Side-chain variation in a minibinder against an archaeal tRNA(adenine(34)) deaminase

The target was an archaeal tRNA(adenine(34)) deaminase, modelled with the sequence: MSDPGFDAFDHDAHMRRAFDLAREATERGDEPFGSVLVRDDAVVAAESNRIVTEDDVRRHPELHLAYRACRETSPAERAETVMYTSTEPCPMCAGGMARAGFGRVVYSVGGGEIAEFTGREPSVRSAEILEGITEVVGPVLNDEGRAVHEAFGW

The starting design was a 67-residue minibinder: SPEDDRILSEDEASYYFLRVARRVAFTDEQFWRAMDVFIDAFQANGLRLPVRTLLELKRAAEEIARQ

The predicted pose of the binder on its target:
């Protein structure tokens, strides 16, 4: 049986890197969001949330990584890239990711779950925006991802 | 019209704009310029947008694609 390249990646390690980035964001005074881009099972880009500390919505880590990927890599490279992100991307971020054309996104805390922490209205799910473009997989390490939000104390 | 004055939530506004943007033939540079215009308008309106503003942003996106 052939193994698609993405399934062989060390998903848990990459997701835990996203959790570390989320914690780094809270240390700066930002909300706890972190994301990495992975190609050939290696982290090629990483971002923590900087929306509050930079006063810029563009600094969602998913959106910023999608922007960087479009500038720095080819469409073929992006199709071979997996994003690991601590929280399911919001619709704005998913739109940017759709432009990038990542092969897969793996999230820990889903959009329905994040509403329990933030009190914000449930979002349109990222899988709807990414249909036919990026495979959406989650939750992964959900208890660990939820713990990051619990420690933050929304 | 009264429907054009309805205020969309953050997620509704993003979803609408991105569905429109997907139907426009952008280069990567043009897409991100259109996204910047949307985000600027979005932040200026307190993370909420009237439908009227989204219609203006749709027209702006179409103009960017012609450049």
């Amino acid at each position: 049986m052939s193994d698609p390249g993405f399934d062989a990646f060390d998903h848990d390690a990459h997701m835990r890197r996203a959790f570390d980035l989320a914690r780094e964001a809270t240390e700066r005074g930002d909300e706890p969001f972190g994301s990495v881009l992975v190609r050939d099972d290696a982290v090629v880009a990483a971002e923590s949330n900087r929306i509050v500390t930079e006063d810029d919505v563009r600094r969602h880590p998913e959106l910023h990584l999608a922007y960087r990927a479009c500038r720095e890599t080819s469409p073929a490279e992006r199709a071979e890239t997996v994003m690991y992100t601590s929280t399911e991307p919001c619709p704005m971020c998913a739109g940017g990711m759709a432009r990038a054309g990542f092969g897969r996104v793996v999230y820990s805390v889903g959009g329905g779950e994040i509403a329990e922490f933030t009190g914000r209205e449930p979002s349109v799910r990222s899988a709807e925006i990414l249909e036919g473009i990026t495979e959406v997989v989650g939750p992964v390490l959900n208890d660990e991802g939820r713990a990051v939000h619990e420690a933050f104390g929304w | 019209s009264p429907e054009d004055d309805r205020i969309l939530s953050e997620d509704e506004a993003s979803y609408y704009f991105l569905r429109v943007a997907r139907r426009v033939a952008f280069t990567d540079e043009q897409f991100w310029r259109a996204m910047d215009v949307f985000i600027d308008a979005f932040q200026a309106n307190g993370l909420r947008l009237p439908v009227r503003t989204l219609l203006e942003l749709k027209r702006a996106a179409e103009e960017i694609a012609r450049q």

The site included a largely nonpolar surface formed by target P91, M92, G95, G96 and A98, next to a patch comprising L63, A66, Y67 and C70. Around these lay target V57, the basic R58, R78 and R99, and the stretch from S123 to I129. The binder engaged the site through its first two helices and their connecting loop.

All structures and mutational effects were computed, and none was measured experimentally. Each round mutated the current lead, initially the starting design, and was judged against it.

1. L47M left predicted affinity about the same. In a binder loop, leucine had only grazed target V57, whereas methionine packed against it. The backbone hydrogen bond from binder T27 to target R99 was lost, and the mutation was not kept.

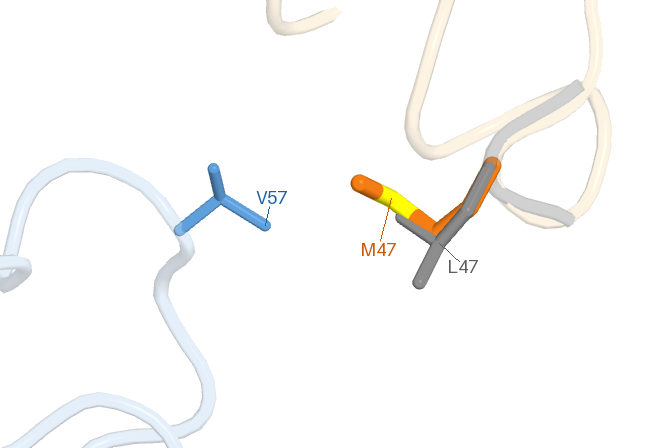
L47M beside target V57, with the old side chain in gray, the new one in orange and the target in blue. These views use one predicted model apiece and draw its polar contacts as dashes; some don't hold up in repeat predictions, and the text doesn't count them.

2. With Q43F, predicted affinity fell. The helix 2 glutamine had both packed against target V57 and hydrogen-bonded to its backbone. Phenylalanine, which has no polar side-chain group, kept only the packing, and binder I39 lost contact with V57. Either loss may have contributed, and Q43 was retained.

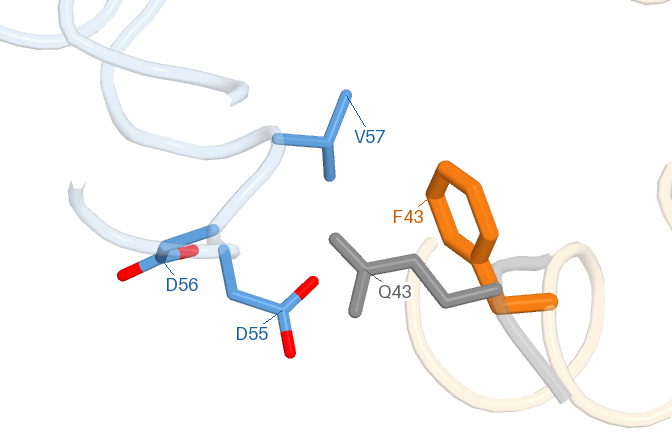
Q43F with target D55, D56 and V57.

3. R22L raised predicted affinity. The helix 1 arginine had hydrogen-bonded to the backbone of target I129. Leucine instead lay against target A98 and R99, and binder A25 gained a backbone hydrogen bond to R99. A nonpolar side chain probably suited the alanine and the aliphatic stem of R99 better than another positive charge did. This variant became the current lead.

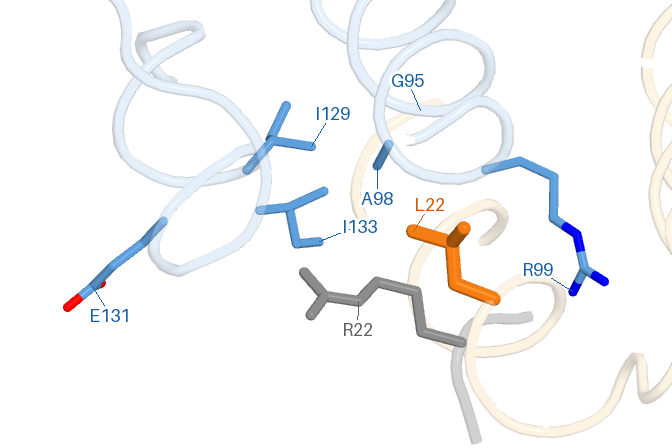
R22L among target G95, A98, R99 and I129.

4. Predicted affinity was lower for E12M/A25L/D40L/Q43T. Binder position 12 remained marginal, and position 25 kept its backbone bond. However, L40 gave up the salt bridge to target R58, and the shorter T43 lost the hydrogen bond to target V57. Hydrogen bonds from binder D11 to target S123 and binder D36 to target R58 also disappeared. No single mutation could be blamed, and all were discarded.

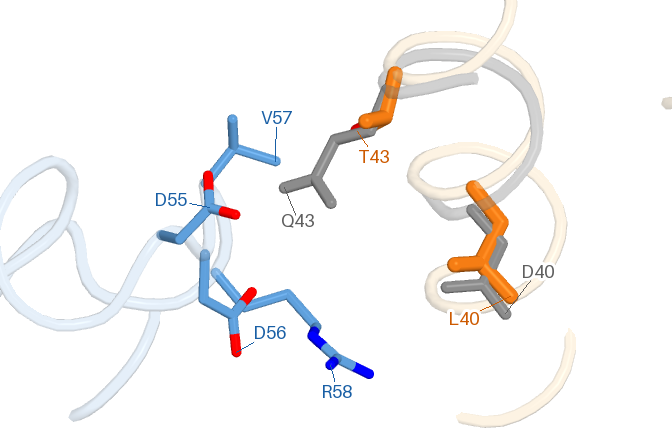
Q43T and D40L with target D55, D56, V57 and R58.

5. D4L/F26R increased predicted affinity. Binder position 4 had no stable target contact before or after, while loop position 26 exchanged a backbone hydrogen bond to target R99 for a glancing contact. These contacts did not explain the gain. Both mutations were carried forward.

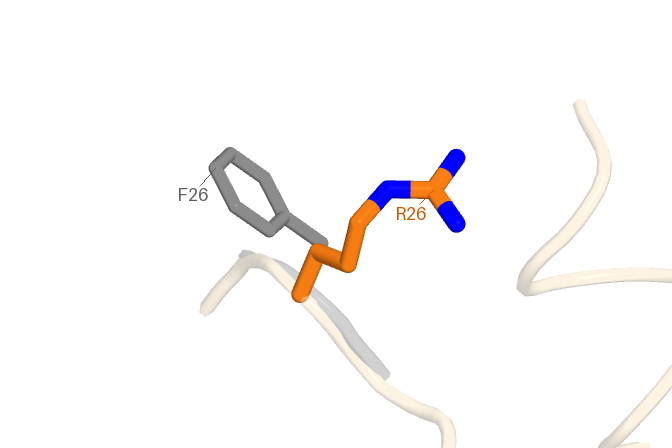
F26R, with no target residue near enough to be drawn.

6. For E12P/D28Q/F31D/L47Y, predicted affinity fell sharply. The variant could not be placed reliably on the target. In the current lead, binder D28 formed salt bridges with target R78 and R99, and binder F31 covered target G96 and R99. Neutralising the former, charging the latter or putting proline into helix 1 could each have been damaging. The set was dropped.

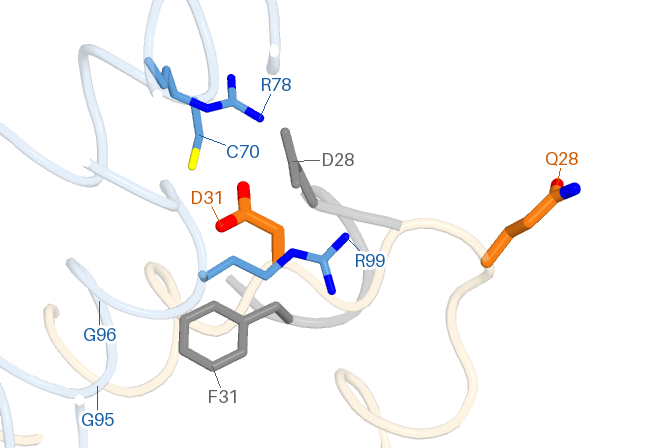
D28Q and F31D, laid onto the earlier design's pose, with target C70, R78, G95, G96 and R99.

7. L18K gave a much lower predicted affinity. Leucine had rested on target G95. Lysine kept that contact, reached target A98 and hydrogen-bonded to the backbone of target I129, while binder S14 lost its packing against target M92. The cost of burying a charge on this nonpolar surface probably outweighed the added contacts, and the current lead stood.

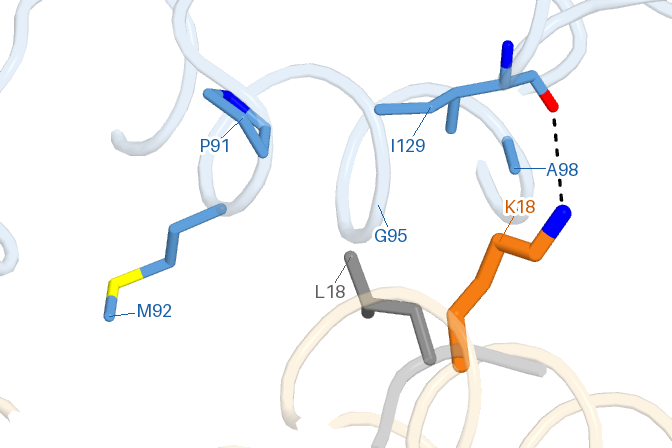
L18K with target P91, M92, G95, A98 and I129.

8. With L18K/R26K, predicted affinity decreased steeply. Binder K18 again lay against target G95 and A98 and bonded to I129, while binder K26, like arginine, only brushed target R99. Hydrogen bonds were both gained and lost elsewhere. Given round 7, K18 was the likely cause, and neither mutation was adopted.

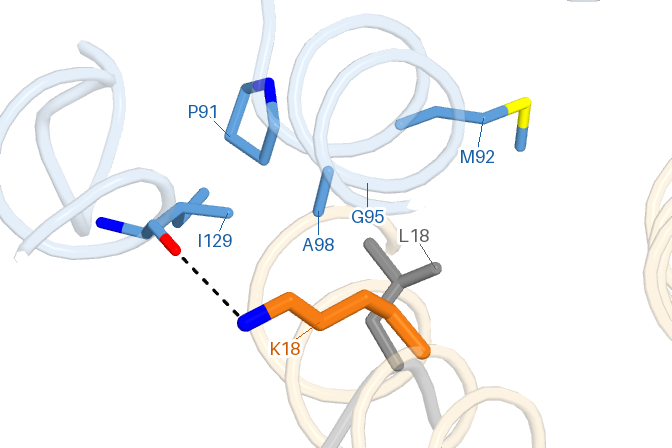
L18K in the double mutant, with target P91, M92, G95, A98 and I129.

9. E12D made no appreciable difference to predicted affinity. Aspartate formed a hydrogen bond to target S123, which glutamate had scarcely touched. Such a bond may bring little when it merely replaces bonds to water. Binder E12 was retained.

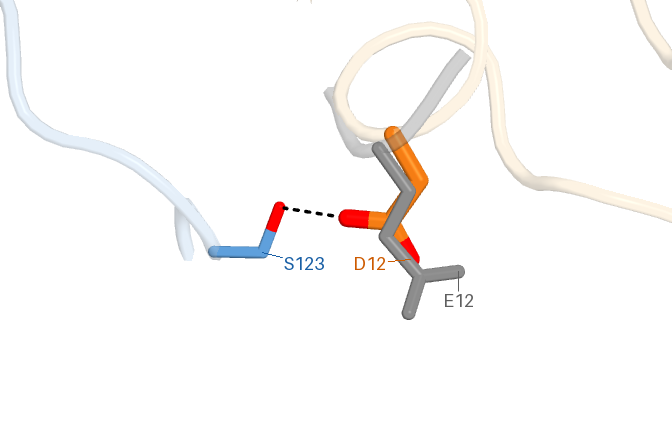
E12D beside target S123.

10. Predicted affinity was far lower with D11T/A25D/R26E/D36W. Binder T11 lost the packing against target P91 and V124 and the hydrogen bond to S123. The backbone bond to target R99 shifted from binder position 25 to 26. Binder W36 lay against target R58, L63 and Y67, but forfeited the salt bridge and backbone bond to R58. Binder S14, L22 and D28 also lost contacts. The damage could not be apportioned, and the variant was set aside.

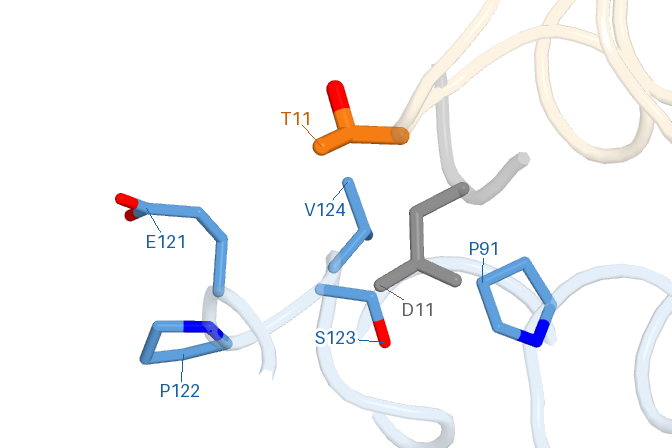
D11T with target P91 and E121 through V124.

11. A25W/F31D greatly decreased predicted affinity. No dependable binding arrangement emerged, and the pair was rejected. Binder A25 had bonded through its backbone to target R99, and binder F31 had packed against target G96 and R99. The recurrence of F31D from round 6 suggested that a carboxylate could not replace the ring, although the bulky tryptophan may have contributed.

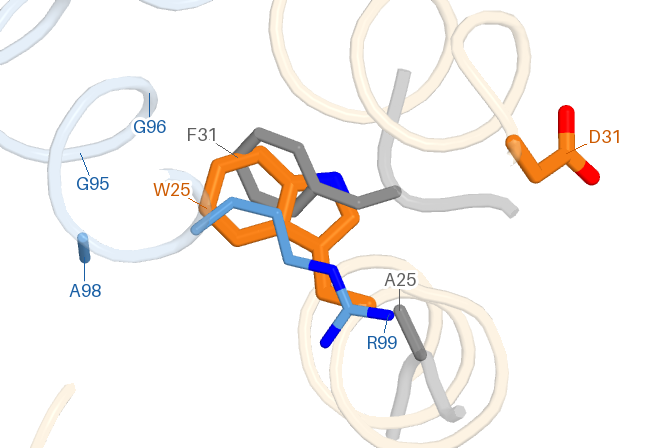
A25W and F31D with target G95, G96, A98 and R99.

12. Predicted affinity rose with S1N/L18V/F42L/E63R. Binder positions 1 and 63 made no lasting target contact, and position 42 still only skimmed target M92. Binder V18 packed against target I129 as well as G95. Nearby, binder Y15 left target V124, packed against R125 and gained hydrogen bonds to R125 and E128. The smaller valine may have let helix 1 settle more favorably, but its effect was not isolated. All four mutations entered the current lead.

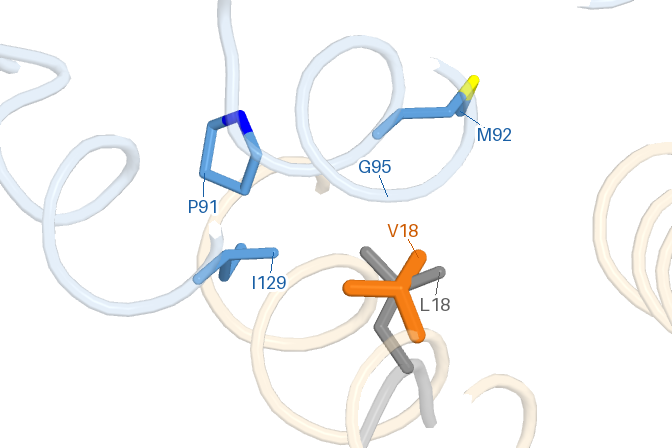
L18V with target P91, M92, G95 and I129.

13. T27E/F31R/W32F/Q43N caused a large fall in predicted affinity. The binder's placement became uncertain, so only the former contacts offered clues. Binder T27 had been peripheral, but F31 had covered target G95, G96 and R99, and binder W32 had spanned target L63, A66, Y67, C70 and G96. A positive charge beside R99, a smaller ring and a shorter amide near target V57 were all plausible liabilities. None was kept.

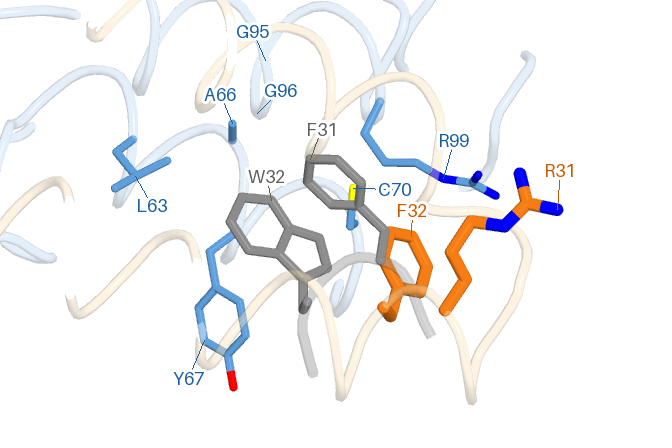
W32F and F31R, laid onto the earlier design's pose, with target L63, A66, Y67, C70, G96 and R99.

14. After D11L/D40S, predicted affinity was essentially unchanged. Binder L11 packed against target E121 and S123, replacing aspartate's contact with P91 and hydrogen bond to S123. Binder S40 met target R58 with a hydrogen bond instead of a salt bridge. New bonds from binder S9 to target E121 and binder Q43 to the backbone of target D55 may have compensated. The current lead remained in place.

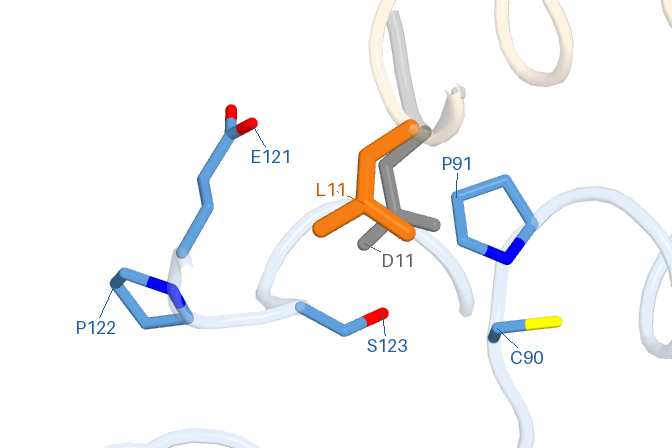
D11L with target C90, P91, E121, P122 and S123.

15. E10F/V20I held predicted affinity roughly level. Binder F10 packed against target M92, which glutamate had only grazed, and binder L47 gained packing against target V57. Binder position 20 stayed out of the interface. The extra nonpolar contact brought no evident benefit, and the pair was not carried forward.

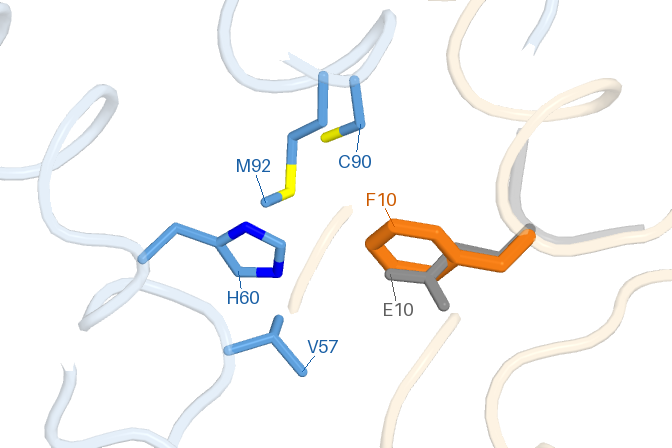
E10F with target V57, H60, C90 and M92.

16. With Y15E/D40E, predicted affinity hardly moved. Binder E15 packed only against target V124, giving up tyrosine's contacts with P91, R125, E128 and I129, and binder E40 lost the salt bridge to target R58. The contacts did not account for this tolerance. The current lead was retained.

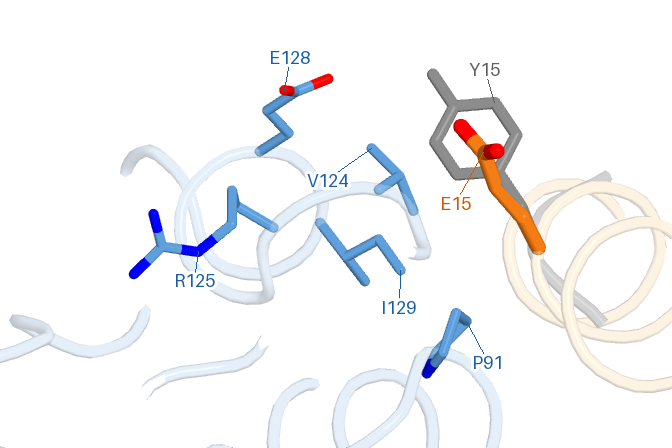
Y15E with target P91, V124, R125, E128 and I129.

The best design was that of round 12, which differed from the start by S1N/D4L/L18V/R22L/F26R/F42L/E63R. Its predicted affinity was far higher than the starting design's, and its interface was modelled with confidence.

Its sequence was: NPELDRILSEDEASYYFVRVALRVARTDEQFWRAMDVFIDALQANGLRLPVRTLLELKRAAERIARQ

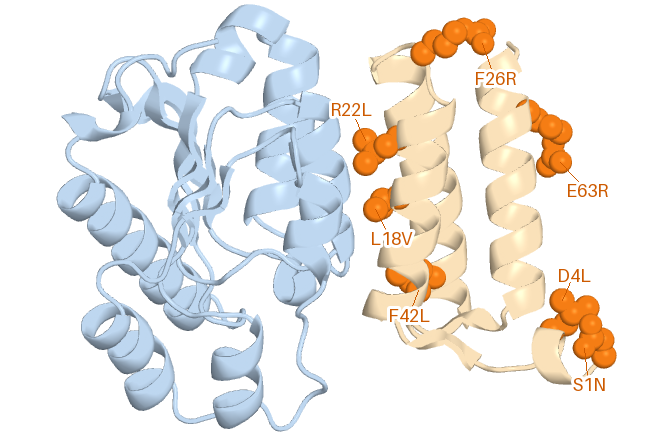
The final complex, with the target in pale blue, the binder in pale orange and side chains that differ from the start as orange spheres.

Overall, the predictions favored a nonpolar centre with polar contacts around it. On binder helix 1, this meant a compact aliphatic residue at position 18 over target G95, and leucine at position 22 against target A98 and R99, the only gain traced to a single mutation. On helix 2, the favored designs kept F31 over target G96, W32 across the target patch from L63 to C70, and I39 against target V57 and M92. They also paired binder D28 with target R78 and R99, binder D36 with target R58, and the amide of binder Q43 with the backbone of target V57. Support for binder positions 28, 31, 32 and 36 came only from combined mutations, and I39 was never varied.

Binder positions 10, 11, 12, 15, 40 and 47 each tolerated at least one substitution, and added contacts there did not raise predicted affinity. The predictions disfavored lysine at position 18, phenylalanine at position 43 and, less certainly, either charge at position 31.